Designing an antibody Fv against a PC4 C-terminal domain protein

The target is a transcriptional coactivator p15 (PC4) C-terminal domain-containing protein from Lachnospiraceae: MTANNYEIKENILTLPKENDSDIYHKELNLISWYGKPVKFDIRGWSDDHTRMTKGISLTEDEFIHIARVGLEKLGGKA

The starting Fv, numbered sequentially along each chain, is: VH: DVQLQESGPSLVKPSQTLSLTCSVTGDSVTAGLWSWIRKFPGNRLEYMGYVSLGGYTAYNPSLKSRISITRDTSKNQYYLDLNSVTTEDTATYYCANRSLGYWGQGTLVTVSA VL: DIVLTQSPATLSVTPGNSVSLSCRASQSAYAQHHWYQQKSHESPRLLIKAVSIRASGIPSRFSGSGSGTDFTLSINSVETEDFGMYFCQQDYGPGITFGGGTKLEIK

Predicted structure:
Amino acid sequence: MTANNYEIKENILTLPKENDSDIYHKELNLISWYGKPVKFDIRGWSDDHTRMTKGISLTEDEFIHIARVGLEKLGGKA
Amino acid sequence: DVQLQESGPSLVKPSQTLSLTCSVTGDSVTAGLWSWIRKFPGNRLEYMGYVSLGGYTAYNPSLKSRISITRDTSKNQYYLDLNSVTTEDTATYYCANRSLGYWGQGTLVTVSA
Amino acid sequence: DIVLTQSPATLSVTPGNSVSLSCRASQSAYAQHHWYQQKSHESPRLLIKAVSIRASGIPSRFSGSGSGTDFTLSINSVETEDFGMYFCQQDYGPGITFGGGTKLEIK
């Protein structure tokens, strides 16, 4: 098996494509980069997960803080 | 390969606490979000809750304060405690990751006097 | 909670024929919709995640489609090993819920 720089441990959320012709859809995943401890990761992925966009990895605490503030500022609910 | 195995009693008396253990092998319990699910007689599945990477928990509101999910990272295990059981808690209990891609084999727990 | 209603409750099929299983959601589950198979005396197995993405090791005869509130699992050329229970599941809403199941049985 070719060594990968990442391993998707779990898919938490899959957002629909904005346009049917888009190659990528956004996902929230648990990912391990280079065998390091898992983080929450937000980026675009092709349907077969062979291609990805740039994205960002967050610790659990960072993700929770962003989510809490985002919901509070926008008056939203889960 | 991640593997999950439930263990615990097969018979619990009403009003007691149902306590189950899930043993995780092939990955660290700190590398995932871990769930409990149960299947009632008649094939109805119910998601019970999960524990997160840092120990945050989220529970099905129907179980309210009866449920507790905890973990022990040194043993690579996580646990279900369901308080004050009745015969309606008779079910097959499964451990699984949060995304439900990996499941244990399940353990039947009967609540009976 | 998002209620998932599966139909039919039982589907009888001769091996080699194709079938479709339906799951309707009471409100949009977006793409947070998944399919599971459970054979007798086994635990559930993830078949399809995020509406249409086959899980690892799942044969290409299984496919998923749909959007929003209407979701379909298709099995092309049913094999004898495919008989059992099929459940849909959503995890978009705050409460994770399952459908009531469709039993696929030999005709």
């Amino acid at each position: 098996m070719t060594a990968n720089n990442y391993e998707i441990k779990e898919n938490i959320l899959t957002l629909p494509k904005e346009n049917d012709s888009d190659i990528y859809h956004k996902e929230l995943n648990l990912i391990s980069w280079y065998g390091k401890p898992v983080k929450f990761d937000i980026r675009g992925w092709s349907d077969d997960h062979t291609r990805m966009t740039k994205g960002i990895s967050l610790t659990e605490d960072e993700f929770i803080h962003i989510a809490r503030v985002g919901l509070e500022k926008l008056g939203g609910k889960a | 390969d991640v593997q999950l195995q439930e263990s615990g009693p097969s018979l619990v008396k009403p009003s007691q606490t149902l306590s189950l253990t899930c043993s995780v092998t092939g990955d660290s319990v700190t590398a995932g979000l871990w769930s409990w699910i149960r299947k009632f007689p008649g094939n109805r599945l119910e998601y019970m809750g999960y524990v997160s990477l840092g120990g945050y928990t989220a529970y099905n509101p129907s179980l309210k304060s009866r449920i507790s999910i905890t973990r022990d990272t040194s043993k690579n295990q996580y646990y279900l405690d369901l308080n004050s059981v009745t015969t309606e808690d008779t079910a097959t209990y499964y451990c699984a990751n949060r995304s439900l891609g990996y499941w244990g084999q399940g353990t039947l727990v009967t609540v009976s006097a | 909670d998002i209620v998932l209603t599966q139909s039919p409750a039982t589907l009888s099929v001769t091996p080699g024929n194709s079938v479709s299983l339906s799951c309707r959601a009471s409100q949009s589950a977006y793409a947070q919709h998944h399919w599971y198979q459970q054979k007798s005396h086994e635990s559930p197995r993830l078949l399809i995640k995020a509406v249409s993405i086959r899980a690892s090791g799942i044969p290409s005869r299984f496919s998923g489609s749909g959007s929003g509130t209407d979701f379909t699992l298709s099995i092309n050329s049913v094999e004898t090993e495919d008989f059992g229970m099929y459940f849909c599941q959503q995890d978009y809403g705050p409460g994770i819920t399952f459908g009531g199941g469709t039993k696929l049985e030999i005709k």

All structures and effects on binding are computed rather than measured, and they may be mistaken.

1. In the starting design, our first reference, VH S52 in CDR-H2 hydrogen-bonds to target E60, while VH S99 in CDR-H3 lies against target E10 and bonds to it through the backbone. What do VH S52->G and VH S99->T do together? They are predicted to weaken binding greatly, and the complex cannot be modelled reliably. Losing the hydroxyl at 52 or adding a branch at 99 could be responsible.

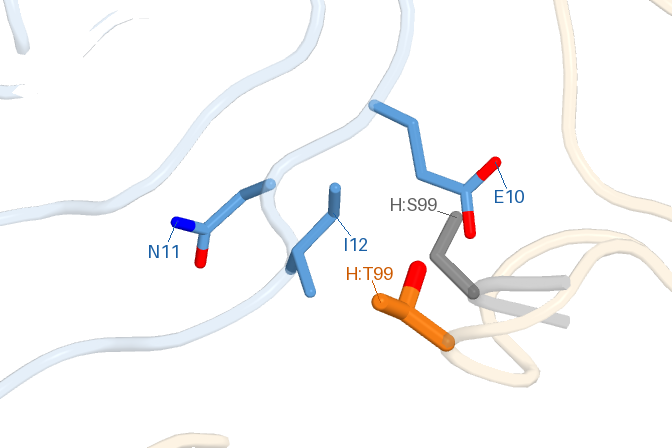
VH S99->T is shown near target E10, N11 and I12, with the old side chain gray, the new one orange and target residues blue. Here and below, any dashes link polar atoms that lie close in one sampled model; the text follows the consensus of the predictions, so the two can differ.

2. What if VH S52->Y replaces the partner of target E60, while VL Y30->E removes a CDR-L1 ring resting on target P16? The variant badly underperforms in silico, with no dependable placement. Tyrosine may be too bulky at 52, or glutamate a poor match for proline's nonpolar ring; the pairing leaves this open.

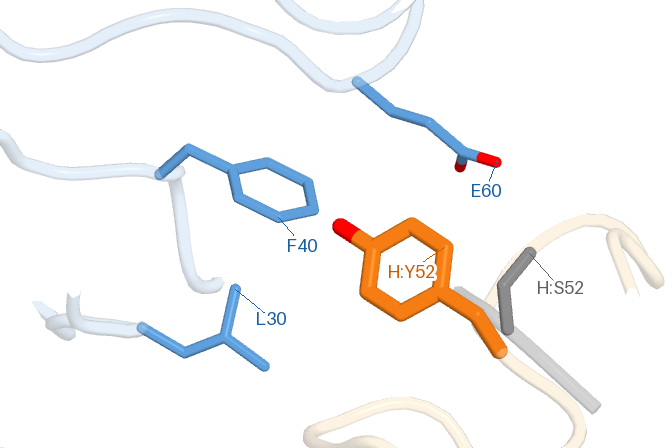
VH S52->Y is shown with target L30, F40 and E60.

3. VH A31 in CDR-H1 only grazes target K9 and V38, and VH Y56 in CDR-H2 has no lasting contact. How does VH A31->N with VH Y56->R fare? It is predicted to bind more tightly and becomes the reference. VH N31 rests on target V38 and hydrogen-bonds to its backbone. VH R56 forms salt bridges with target E60 and D61 and lies against I64. A long, positive side chain plausibly suits this acidic helix, though either substitution could supply the gain.

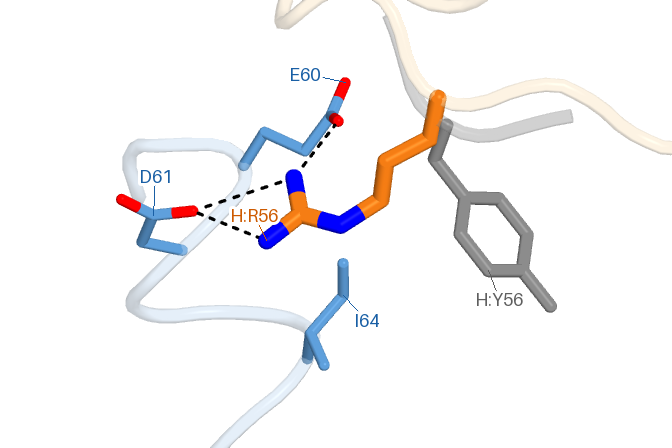
VH Y56->R is shown with target E60, D61 and I64.

4. VH L33 in CDR-H1 sits against target L30, and its backbone hydrogen-bonds to target E10. What is the effect of VH L33->K? It is predicted to be very harmful, and no trustworthy complex emerges. Despite the acid nearby, the likely problem is a charge placed where two leucines made a hydrophobic contact.

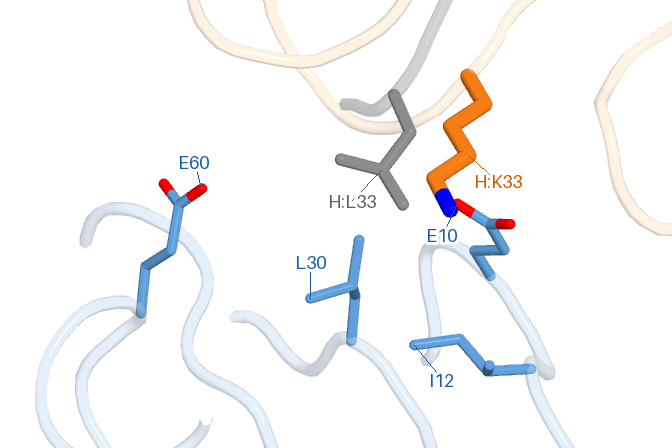
VH L33->K is shown with target E10, I12, L30 and E60.

5. VH G32 in CDR-H1 is in faint contact with target E10 and L30, as is VL A31 in CDR-L1 with target T14. What follows from VH G32->K and VL A31->S? Predicted binding is essentially unchanged, so neither is kept. VH K32 lies along target K9 and E10, bonding to the K9 backbone, and VL S31 bonds to the target T14 backbone. Other contacts form too, but VH N31 loses its bond to target V38. Desolvating the new polar groups may cost about what their bonds return.

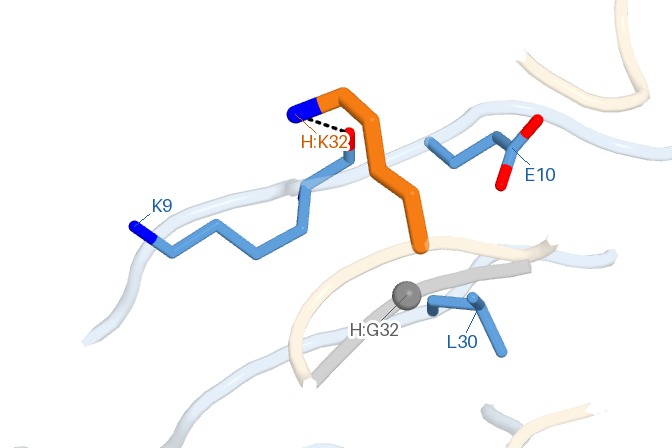
VH G32->K is shown with target K9, E10 and L30.

6. The backbone of VH S99 hydrogen-bonds to target E10. How does VH S99->H alone compare with the reference? It is predicted to diminish binding. The histidine leans on target E10 without that bond, and VH L53 loses its backbone bond to target E60. The larger ring probably nudges the loops out of position.

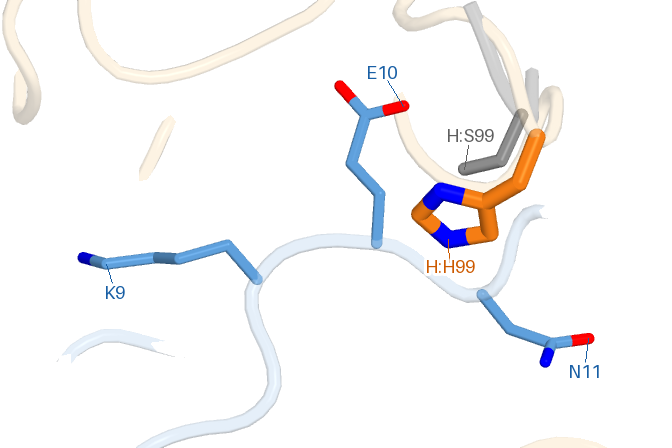
VH S99->H is shown with target K9, E10 and N11.

7. VH N31 touches and hydrogen-bonds to target V38, and VL A50 in CDR-L2 sits against target T14. What about VH N31->P with VL A50->Y? The pair is predicted to weaken binding severely, leaving the binding mode uncertain. Proline removes the amide and constrains the backbone, while tyrosine may crowd the target strand; either could explain it.

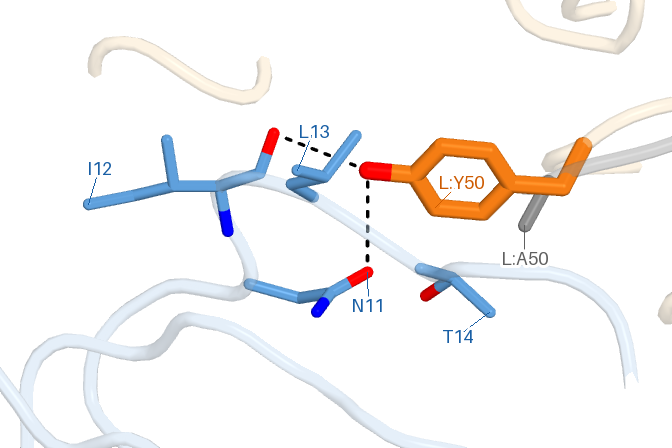
VL A50->Y is shown with target N11, I12, L13 and T14.

8. Asparagine, like serine, can donate a hydrogen bond. What happens when VH S52->N puts it opposite target E60? The variant is predicted to bind more weakly. VH N52 hardly engages E60, and although bonds to target E10 appear in CDR-H3, VH N31, L33 and L53 lose theirs to target V38, E10 and E60, respectively. The longer amide seems to have the wrong geometry here.

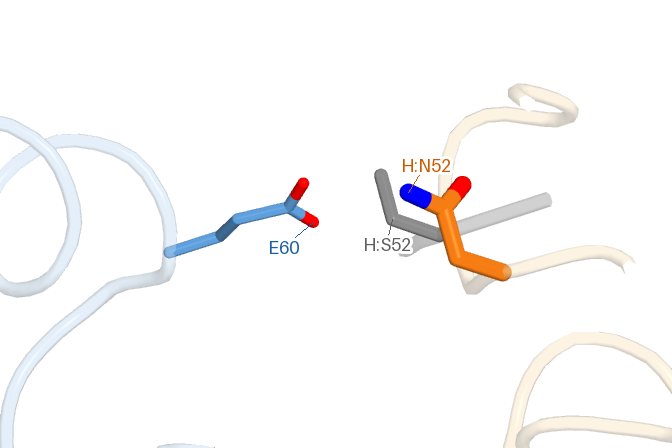
VH S52->N is shown with target E60.

9. And VH S52->T, which adds a methyl group beside the hydroxyl that bonds to target E60? This is predicted to be harmless but no improvement, so serine stays. Threonine keeps the hydrogen bond, suggesting that the position calls for a hydroxyl close to the backbone. That would also fit the results with glycine, tyrosine and asparagine.

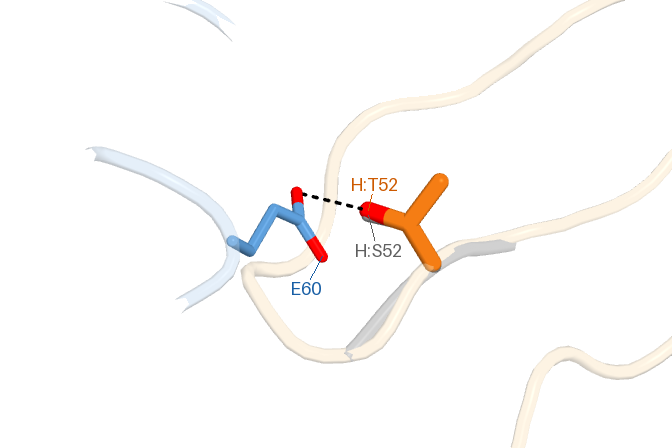
VH S52->T is shown with target E60.

10. VH N31 engages target V38, and VH R56 engages target E60, D61 and I64. What comes of the hydrophobic substitutions VH N31->I and VH R56->W? The variant underperforms heavily in silico and has no credible docked structure. Isoleucine cannot make the side-chain hydrogen bond, nor tryptophan the salt bridges, but their shares of the loss cannot be separated.

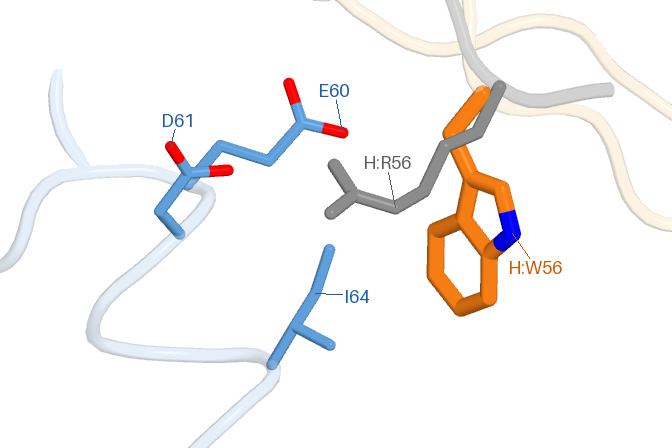
VH R56->W is shown with target E60, D61 and I64.

11. VH L33->S puts a small, uncharged residue at the position that contacts target L30 and E10. What is the result? It is predicted to be harmful, though less so than lysine. Serine only brushes both residues, VH N97 loses its packing against target E10, and VL Q32 loses a bond to the target T14 backbone. Leucine's nonpolar bulk probably helps seat the wider interface.

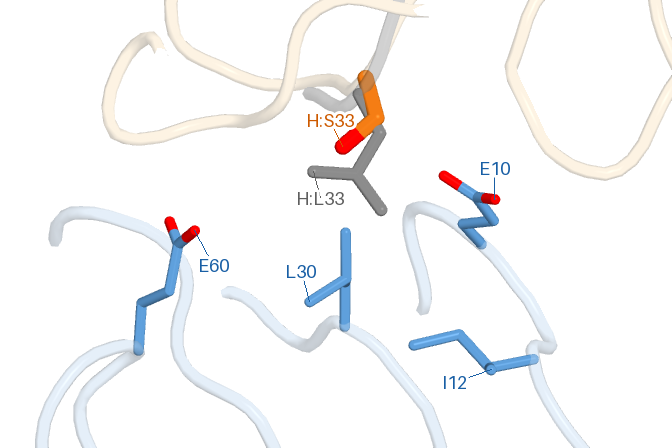
VH L33->S is shown with target E10, I12, L30 and E60.

12. In CDR-H2, the backbone of VH G54 hydrogen-bonds to target E60, while VH G55 makes no consistent contact. What do VH G54->K and VH G55->L achieve? They are predicted to boost binding, and both enter the reference. VH K54 keeps the backbone bond and now lies against E60, as does VH R56. VH L55 still has no regular partner. More positive charge near the acidic helix may help, as might a stiffer loop with fewer glycines.

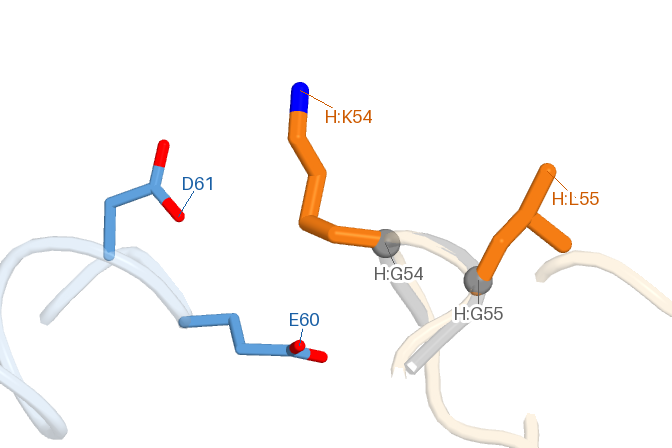
VH G54->K and VH G55->L are shown with target E60 and D61.

13. VL Q32 in CDR-L1 hydrogen-bonds to the backbone of target I12 and T14 and rests on L13. How does the shorter amide of VL Q32->N perform? Predicted binding stays about level, and glutamine is retained. Asparagine loses those bonds and just skims target L13. The contacts do not explain this tolerance, unless the bonds contribute little.

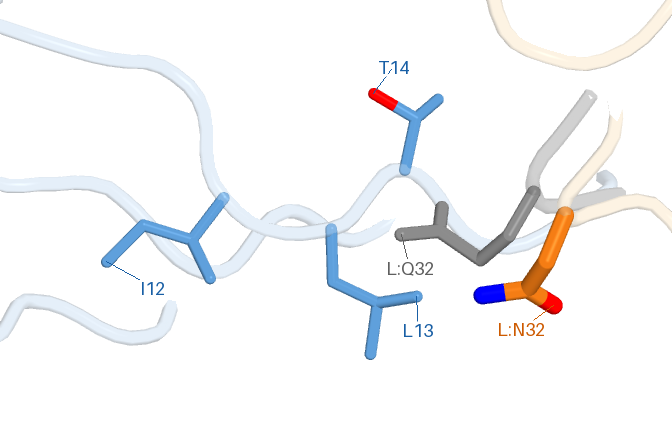
VL Q32->N is shown with target I12, L13 and T14.

14. VH R56 pairs with target E60 and D61 and touches I64, while VH N97 in CDR-H3 lies against target E10. What is the effect of VH R56->Q with VH N97->A? The combination is predicted to weaken binding. VH A97 still contacts E10, but VH Q56 scarcely meets E60. A new salt bridge from VH K54 to target D61 and a bond from VL K49 to target N11 do not compensate. Losing arginine is the likelier cause, though it is not tested alone.

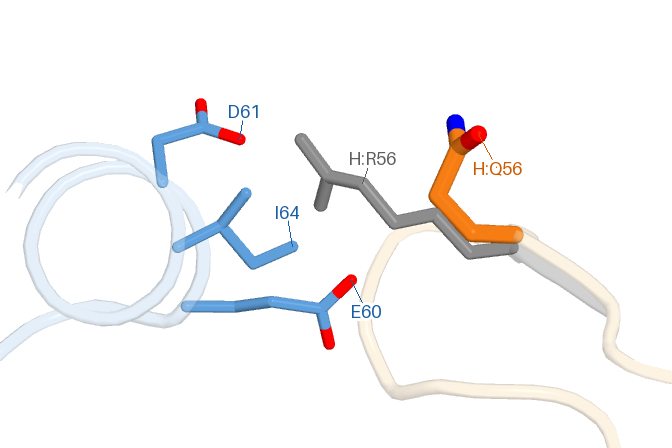
VH R56->Q is shown with target E60, D61 and I64.

15. VH R98 in CDR-H3 hydrogen-bonds to target E10 through its backbone. What does VH R98->L do? It is predicted to diminish binding sharply, and the Fv finds no convincing position on the target. Leucine has the same backbone groups, so the contact alone does not explain this. Arginine may support the loop's shape or offset nearby negative charge.

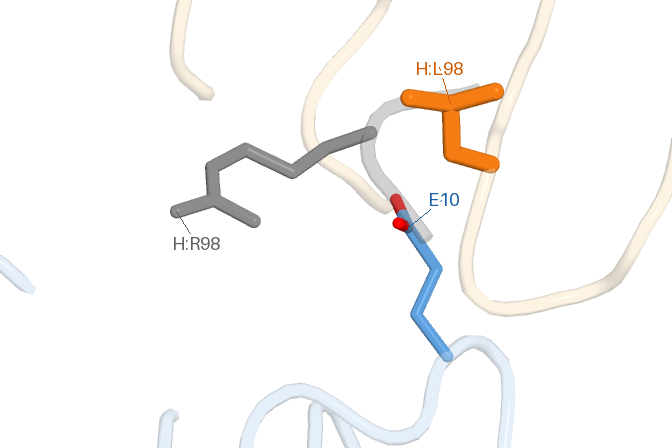
VH R98->L is shown with target E10, with the variant overlaid on the earlier design's pose.

16. VH N31 rests on target V38, and VH L55 has no persistent contact. What if VH N31->A and VH L55->G restore the starting residues? The variant underperforms in silico. VH A31 makes only glancing contact with target K9 and V38, and VH G55 nothing steady. The loss could reflect poorer packing at 31, a more flexible CDR-H2, or both.

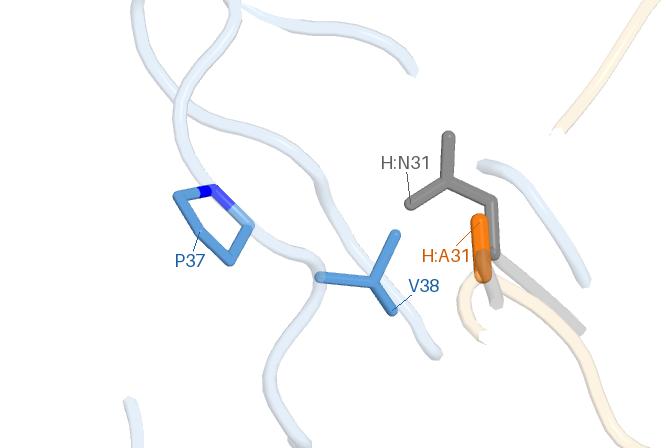
VH N31->A is shown with target P37 and V38.

17. VH L33 contacts target L30 and bonds to target E10 through its backbone. How does VH L33->R compare? It is predicted to bind far more weakly. Arginine forms a salt bridge with E10 and still touches L30, yet the backbone bond goes, along with contacts from VH L53 and R56 to target E60 and from VH N97 to E10. Taken with lysine and serine, this suggests that nonpolar fit matters more here than charge pairing.

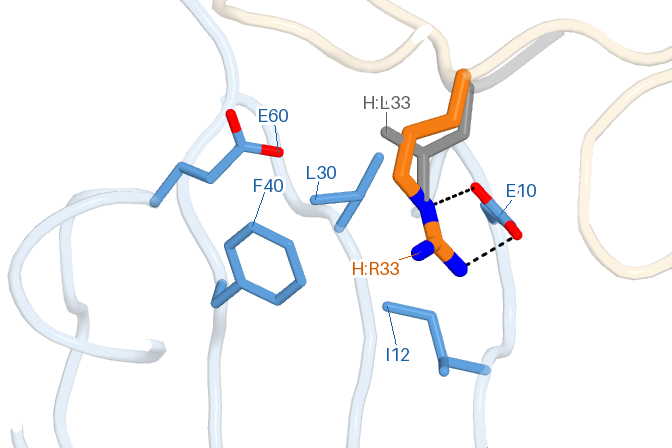
VH L33->R is shown with target E10, I12, L30, F40 and E60.

18. VH G32 has only slight contact with target E10 and L30. What does VH G32->M do? The variant outperforms the reference in silico and replaces it. Methionine lies against target E10, while VH N31 gains contact with target K9 and framework residue VL K49 bonds to target N11. The side chain probably fills spare room. Lysine also reaches E10 in variant 5 without a net gain, perhaps because its charge is costly to bury, although its accompanying VL substitution clouds the comparison.

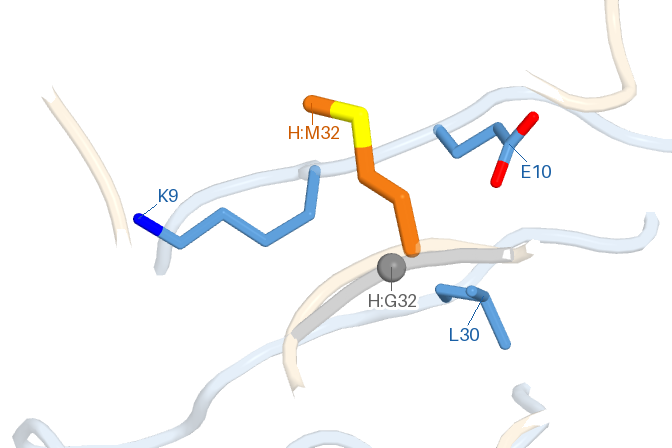
VH G32->M is shown with target K9, E10 and L30.

Variant 18 is the best overall and is predicted to bind much more tightly than the starting design, with a confidently modelled interface. It carries VH A31->N, G32->M, G54->K, G55->L and Y56->R, with VL unchanged: VH: DVQLQESGPSLVKPSQTLSLTCSVTGDSVTNMLWSWIRKFPGNRLEYMGYVSLKLRTAYNPSLKSRISITRDTSKNQYYLDLNSVTTEDTATYYCANRSLGYWGQGTLVTVSA VL: DIVLTQSPATLSVTPGNSVSLSCRASQSAYAQHHWYQQKSHESPRLLIKAVSIRASGIPSRFSGSGSGTDFTLSINSVETEDFGMYFCQQDYGPGITFGGGTKLEIK

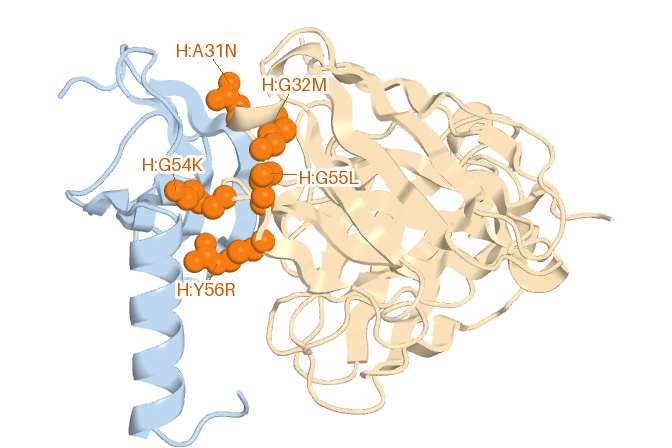
The final complex is shown with the target pale blue, the binder pale orange and side chains that differ from the start as orange spheres.

The predictions favor a binder that holds both target E10, on a strand, and the acidic helix at target E60 and D61. Around E10, they favor methionine at VH 32, arginine at VH 98 and a small serine at VH 99, with backbone hydrogen bonds from VH 33, 98 and 99. At the helix, they favor serine or threonine at VH 52 and, on evidence from paired substitutions, K54, L55 and R56 in VH.

Between these sites, target L30, V38 and F40 take nonpolar contacts, with VH L33 against L30 and VH L53 against all three. VH N31 touches target V38 and K9, and VH D27 pairs with K9. VL rests along target N11, L13, T14 and P16, where the hydrogen bonds of VL Q32 appear dispensable.

The predictions disfavor charged or small polar residues at VH 33, asparagine at VH 52, histidine at VH 99, leucine at VH 98, and the variants that give up VH R56 or N31. A new salt bridge or hydrogen bond is not expected to help if it disturbs the contacts already holding target E10 and E60.